User: The target is monooxygenase YcnE from Pseudomonadota.

Target sequence: MIYVVATLTIKPETRAEFIAAATACIKETRKEPGNIAYDLHESVTDHSKMVFVEQWENAEALVPHRTAEHMKTFGRVAVKCMVAPPRIEVITPDKVDVR

Starting nanobody sequence: EVQLVESGGGLVQPGGSLRLSCAASGFDFDDYTMYWVRQAPGKGLEWVATILPYEFFQYYVDSVKGRFTISRDNAKKSLYLQMNSLRAEDTAVYYCARQARNSRYPPYTVEAIDYRGQGTLVTVSS

Co-folded model of the target and the binder:
């Protein structure tokens, strides 16, 4: 089981377009084999900062995700909306302690 | 052993075009963010372009936007830089580079690199 955290900075004028494209991508990504969780979060202290928080069964599940049609569709919109490349962190936890 | 081998440099007139290639081996190329960086005579390294493992996410330094295109072919384990409308200030040694795993630096910085090739010289002169 792995977590992915993708941190993005969005041009303010493109926020609505970005969110619409991301929403469509989220719906399709949640159908992918091995996706456990996938959602976009906006920072309450910096509305240009957005974070995908993802949970996947294993790293092998990410391989088809990178080339999925909904990812390509999202990517064509997202590149125009982002000010810089995203920071993508792939996390293999030693332990998850749910309280 | 990680290897990155650049090719395609040469002498070109202002306004001309060149296509740089980089052959990658010794690592899982498909899973890495890749860069082109350059070093002009007497200058430090400058970031030029970034392409993520998601081949459609491409980013450029402002001075090359609209003129340069970064691309990758994961089947061939190759990285490319198409350079059009070349100018004298584009003269530099161009390096293919790989982003370090677990870097604390943003992916569009030279500090995020762990390996680069020997470079290929591009000279833009009349």
């Amino acid at each position: 089981m792995i977590y992915v955290v993708a941190t993005l900075t969005i041009k303010p004028e493109t926020r609505a377009e970005f969110i619409a494209a991301a929403t469509a991508c989220i719906k399709e990504t949640r159908k992918e084999p091995g996706n456990i969780a996938y959602d976009l979060h906006e920072s309450v202290t910096d509305h240009s900062k957005m974070v995908f928080v993802e949970q996947w069964e294993n790293a092998e599940a990410l391989v088809p995700h990178r080339t999925a049609e909904h990812m390509k569709t999202f990517g064509r919109v997202a590149v125009k909306c982002m000010v810089a490349p995203p920071r993508i962190e792939v996390i293999t936890p030693d332990k998850v302690d749910v309280r | 052993e990680v290897q990155l081998v650049e090719s395609g440099g040469g002498l070109v007139q202002p306004g001309g075009s060149l296509r740089l290639s980089c052959a990658a081996s010794g690592f899982d190329f498909d899973d890495y963010t890749m860069y082109w960086v350059r070093q002009a005579p007497g200058k430090g390294l400058e970031w030029v372009a970034t392409i993520l493992p998601y081949e459609f996410f491409q980013y450029y330094v402002d001075s090359v936007k609209g003129r340069f295109t970064i691309s990758r072919d994961n089947a061939k384990k190759s990285l490319y830089l198409q350079m059009n409308s070349l100018r004298a200030e584009d003269t530099a040694v161009y390096y293919c580079a790989r982003q370090a795993r677990n870097s604390r630096y943003p992916p569009y910085t030279v500090e995020a690199i762990d390996y680069r090739g020997q470079g290929t010289l591009v000279t833009v002169s009349s």

Model: All structures and outcomes here are computed, and none is confirmed by experiment.

User: What is the expected affinity change for the nanobody's Y54Q mutant?

Model: A predicted decrease, so the starting design remains the parent. Y54 in CDR2 lies against target R66, M71 and I88, whereas the mutant cannot be placed reliably on the target. Glutamine probably lacks the broad ring face needed to cover those side chains.

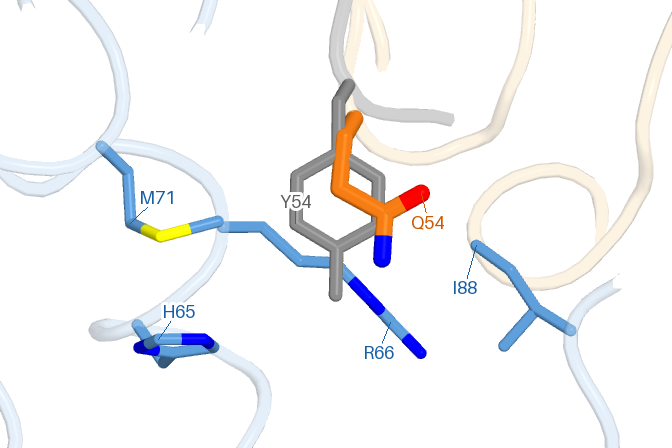
Y54Q with the old side chain in gray, the new one in orange, and target H65, R66, M71 and I88 in blue. Each close-up shows one of several predicted models, with close polar atoms joined by dashes; the discussion ignores those that don't recur across predictions.

User: Rate Y105Q as positive, negative, or null for affinity.

Model: Null, by prediction. Tyrosine and glutamine at this CDR3 position both only graze target R87, so there seems little to lose. Binder T50 picks up a contact with target P85, but the parent stays.

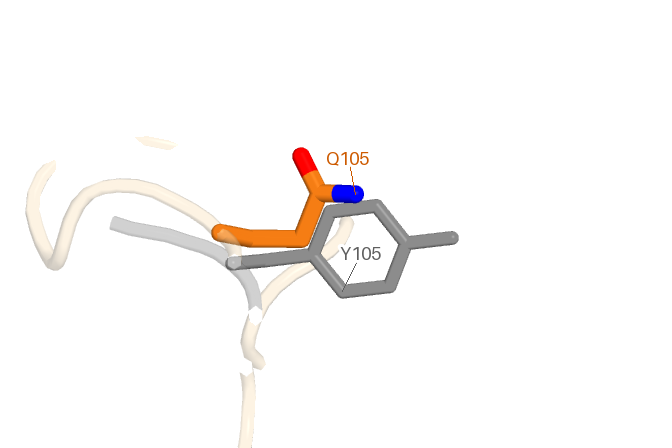
Y105Q, with no target residue near enough to draw.

User: Tell me plainly whether D31Q helps or harms binding.

Model: Neither, as modelled. D31 in CDR1 forms a salt bridge with target R66, which the neutral glutamine hardly reaches, while binder Y59 gains contact with target M82. The bridge appears dispensable, though D31 stays.

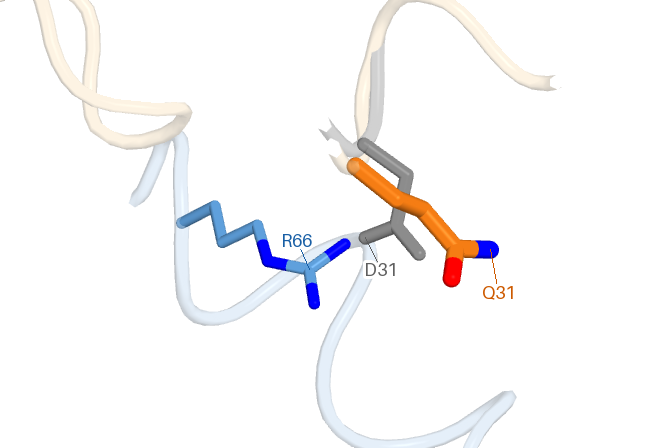
D31Q beside target R66.

User: Consider F57Y. Does it raise, lower, or preserve binding?

Model: It lowers predicted binding and is dropped. F57 in CDR2 rests on target G75, A78, V79 and M82, and the mutant has no dependable docked arrangement. Burying a hydroxyl in this nonpolar patch may cost hydrogen bonds to water without replacing them.

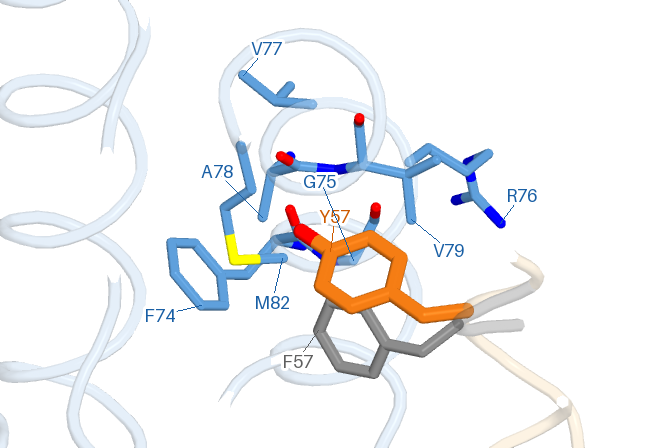
F57Y laid onto the parent's pose, near target G75, A78, V79 and M82.

User: What affinity change is expected for R104A?

Model: None to speak of is predicted, and the parent stands. Arginine and alanine alike merely brush target R87, suggesting that this CDR3 charge contributes little. Elsewhere, binder Y59 adds a contact with target V79.

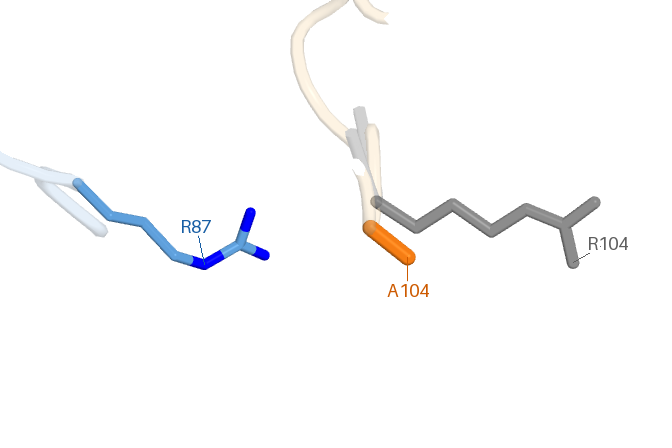
R104A beside target R87.

User: Is Q58I positive, negative, or null for affinity?

Model: Most likely null, the prediction says, so Q58 stays. Either side chain at this CDR2 position only skims target V79. Its binder neighbour F57 loses contact with target G75 and A78 at no evident cost.

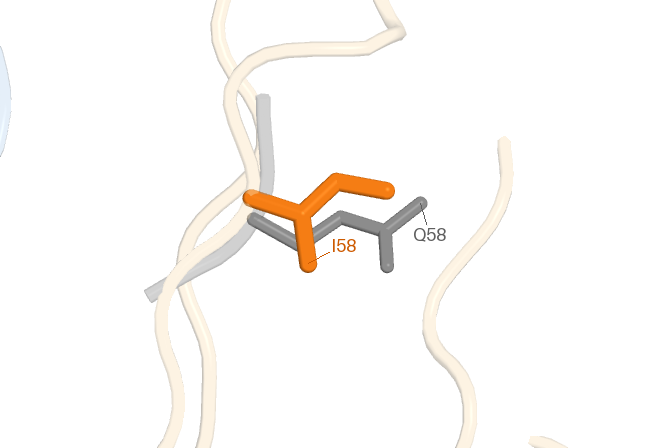
Q58I, with no target residue within drawing range.

User: Does Q58V help or harm?

Model: Neither, in the prediction, and it is not kept. Valine, like glutamine, scarcely meets target V79, while binder Y59 gains target M82. Position 58 seems too peripheral for either branched hydrophobic replacement to pay off.

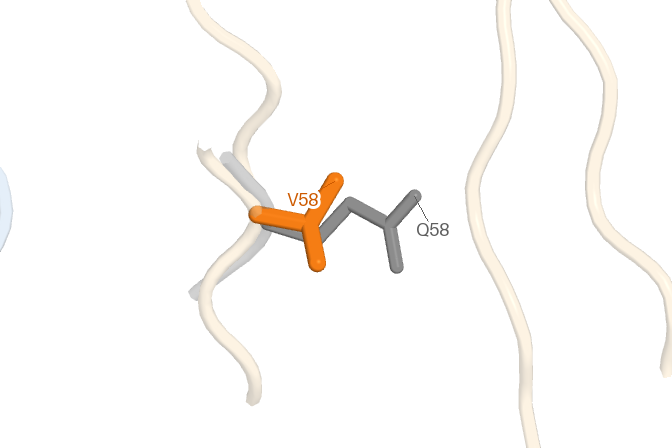
Q58V, with no target residue close enough to show.

User: Does Y105R raise, lower, or preserve binding?

Model: It preserves predicted binding, leaving the parent unchanged. Arginine has the same glancing contact with target R87 as tyrosine, and binder Y59 again gains target M82. Position 105 thus appears to accept aromatic, neutral polar and positive side chains.

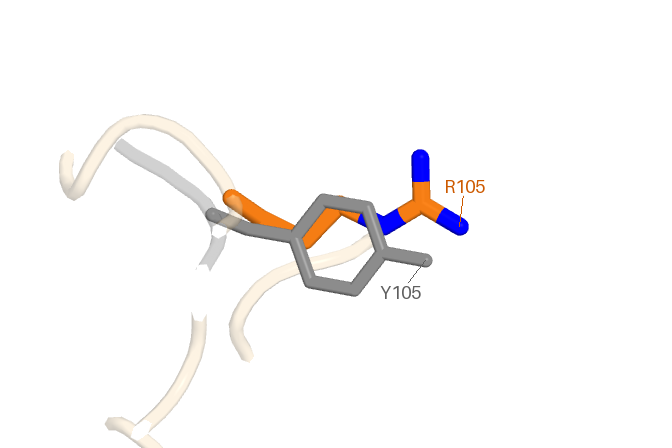
Y105R, with no target residue near enough to draw.

User: What is the expected affinity change for P53T?

Model: A predicted increase, and this mutant becomes the parent. Both residues only graze target R66. Binder F56 loses target K72 and binder F57 loses target G75 and A78, so the contacts do not explain the gain. Removing proline's backbone constraint may let CDR2 settle more comfortably.

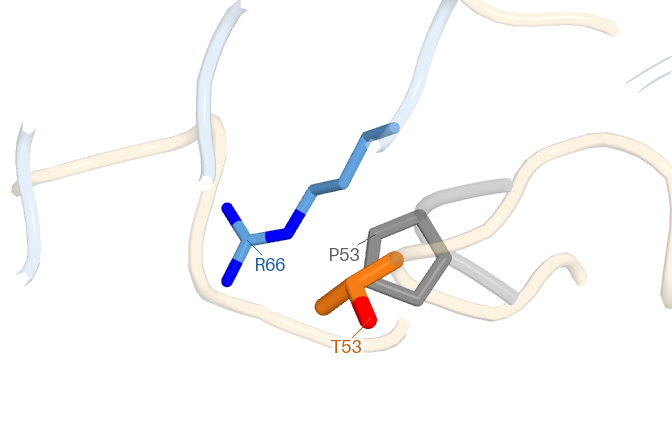
P53T beside target R66.

User: Rate T53D as positive, negative, or null.

Model: Negative for computed affinity, so T53 stays. Where threonine hardly meets target R66, aspartate presses against it and forms a salt bridge. Binder F56 regains target K72 and binder Y59 regains target A84 and P86, but binder F57 loses P86. Stripping water from the new charge, or crowding it among the binder's other acidic residues, may cost more than the bridge returns.

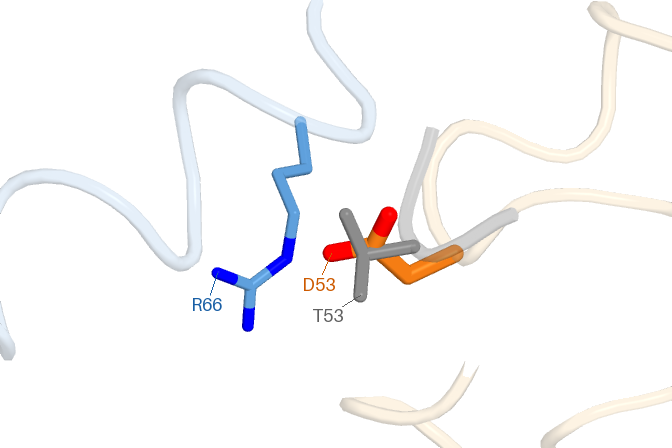
T53D beside target R66.

User: Tell me whether L52Y helps or harms binding.

Model: Neither, as computed, and L52 is retained. Leucine in CDR2 contacts target P86; tyrosine spreads over target P85, P86 and I88 and hydrogen bonds to the P86 backbone. Binder Y59 also gains target P86, while binder P107 loses target P85. A wider footprint need not mean stronger predicted binding.

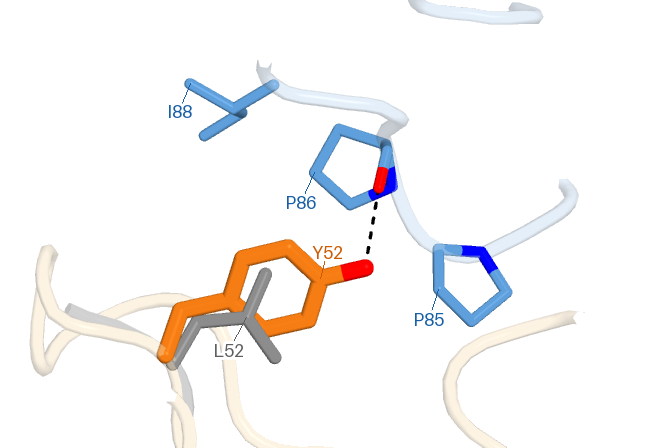
L52Y with target P85, P86 and I88.

User: Consider Y59R. Does it raise, lower, or preserve binding?

Model: It lowers modelled binding and is set aside. Both side chains at this CDR2 position meet target P85, but binder F57 loses target V79 and binder P107 loses target P85. A flat ring plausibly suits the proline, and steadies nearby contacts, better than a flexible charged chain.

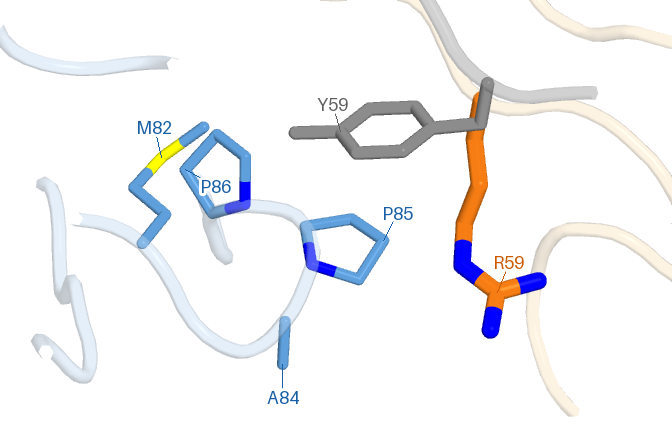
Y59R with target M82, A84, P85 and P86.

User: What affinity change is expected for D28T?

Model: An increase is predicted, and D28T joins P53T in the parent. Neither aspartate nor threonine at this CDR1 position touches the target consistently, so the contacts offer no explanation. An indirect effect of loop shape or charge is possible.

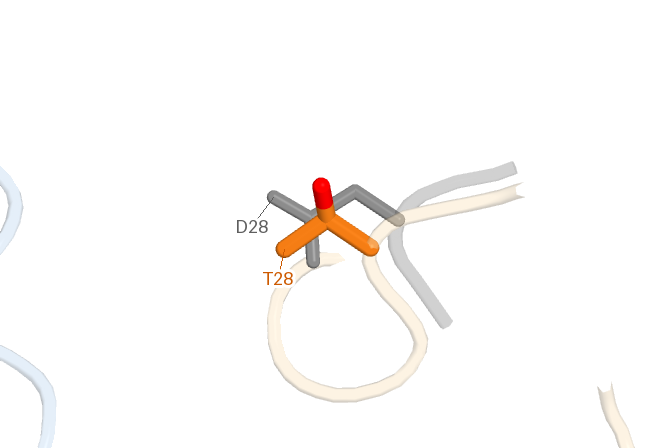
D28T, with no target residue within drawing range.

User: On this parent, is F57Y positive, negative, or null?

Model: Negative again for predicted affinity, so F57 stays. Phenylalanine contacts target V79, M82 and P86; tyrosine gives up V79, although binder Y59 gains target P86. Losing on two different parents supports the inference that this patch disfavors the hydroxyl.

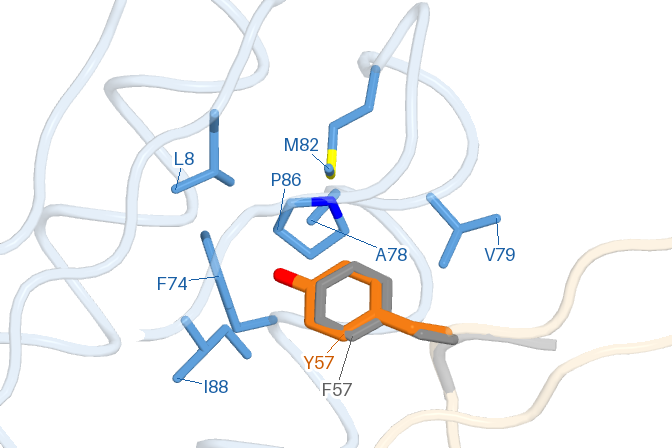
F57Y among target residues including F74, V79, M82 and P86.

User: Does Y108F help or harm?

Model: It helps predicted binding and is carried into the parent. Both rings at this CDR3 position sit against target P85, and binder P107 loses its own contact there, so the contacts alone do not account for the gain. A ring without the hydroxyl may be easier to bury against proline.

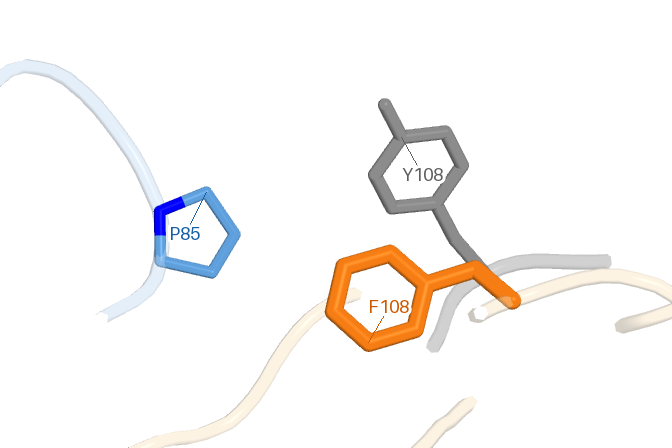
Y108F beside target P85.

User: Does E55Q raise, lower, or preserve binding?

Model: It lowers predicted binding sharply, and E55 stays. Glutamate in CDR2 only brushes target K72; with glutamine, the binder shifts and the side chain skims target R66 and T67 instead. Binder F56 trades target G75 for T67 and K72, and binder F57 trades target P86 for F74. The negative charge may help orient the loop, perhaps through longer-range attraction to target K72.

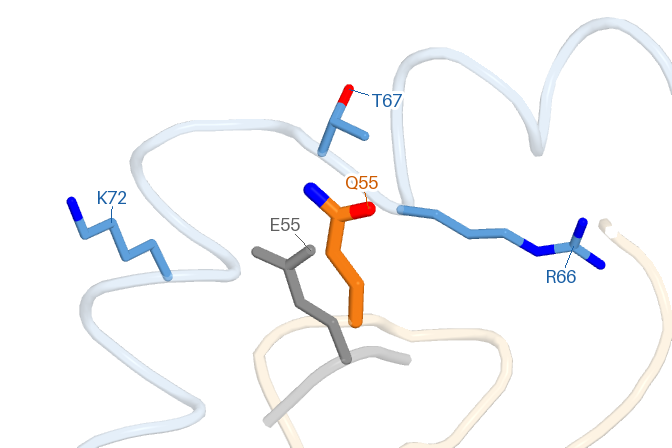
E55Q with target R66, T67 and K72.

User: Which design is best overall?

Model: The one carrying P53T, D28T and Y108F. It is predicted to bind far better than the start, with a confidently modelled interface.

Its sequence: EVQLVESGGGLVQPGGSLRLSCAASGFTFDDYTMYWVRQAPGKGLEWVATILTYEFFQYYVDSVKGRFTISRDNAKKSLYLQMNSLRAEDTAVYYCARQARNSRYPPFTVEAIDYRGQGTLVTVSS

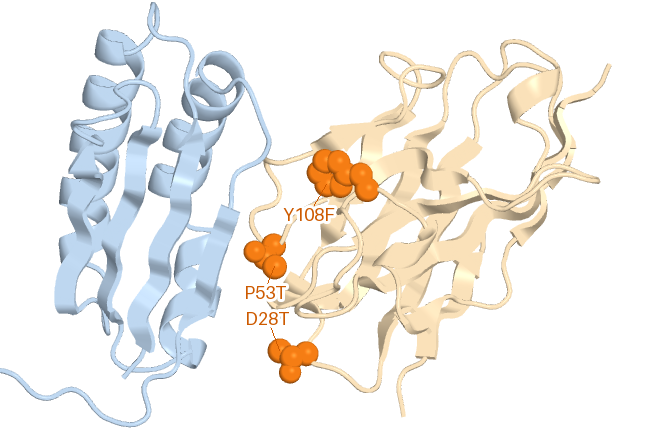
The whole final complex, with the target pale blue, the binder pale orange and side chains that differ from the start as orange spheres.

User: What does this target want from a binder?

Model: The predictions favor a largely aromatic, nonpolar face centred on CDR2. Binder Y54 covers target H65, R66, M71 and I88. Binder F56 meets the helical target residues M71 and G75, and binder F57 spans target V79, M82 and P86. On the target's loop, P86 takes binder L52, where tyrosine is also tolerated, and P85 takes the rings of binder Y59 and F108.

Within the binder, they favor phenylalanine over tyrosine at 57 and 108, threonine at 28 and 53, and glutamate at 55. Binder T53 ends up against target R66, which also keeps its apparently optional salt bridge with binder D31. The replacements tried at binder positions 58, 104 and 105 make little predicted difference.

They disfavor glutamine in place of the ring at 54, arginine at 59, aspartate at 53 and, above all, E55Q, even though that glutamate makes hardly any direct contact.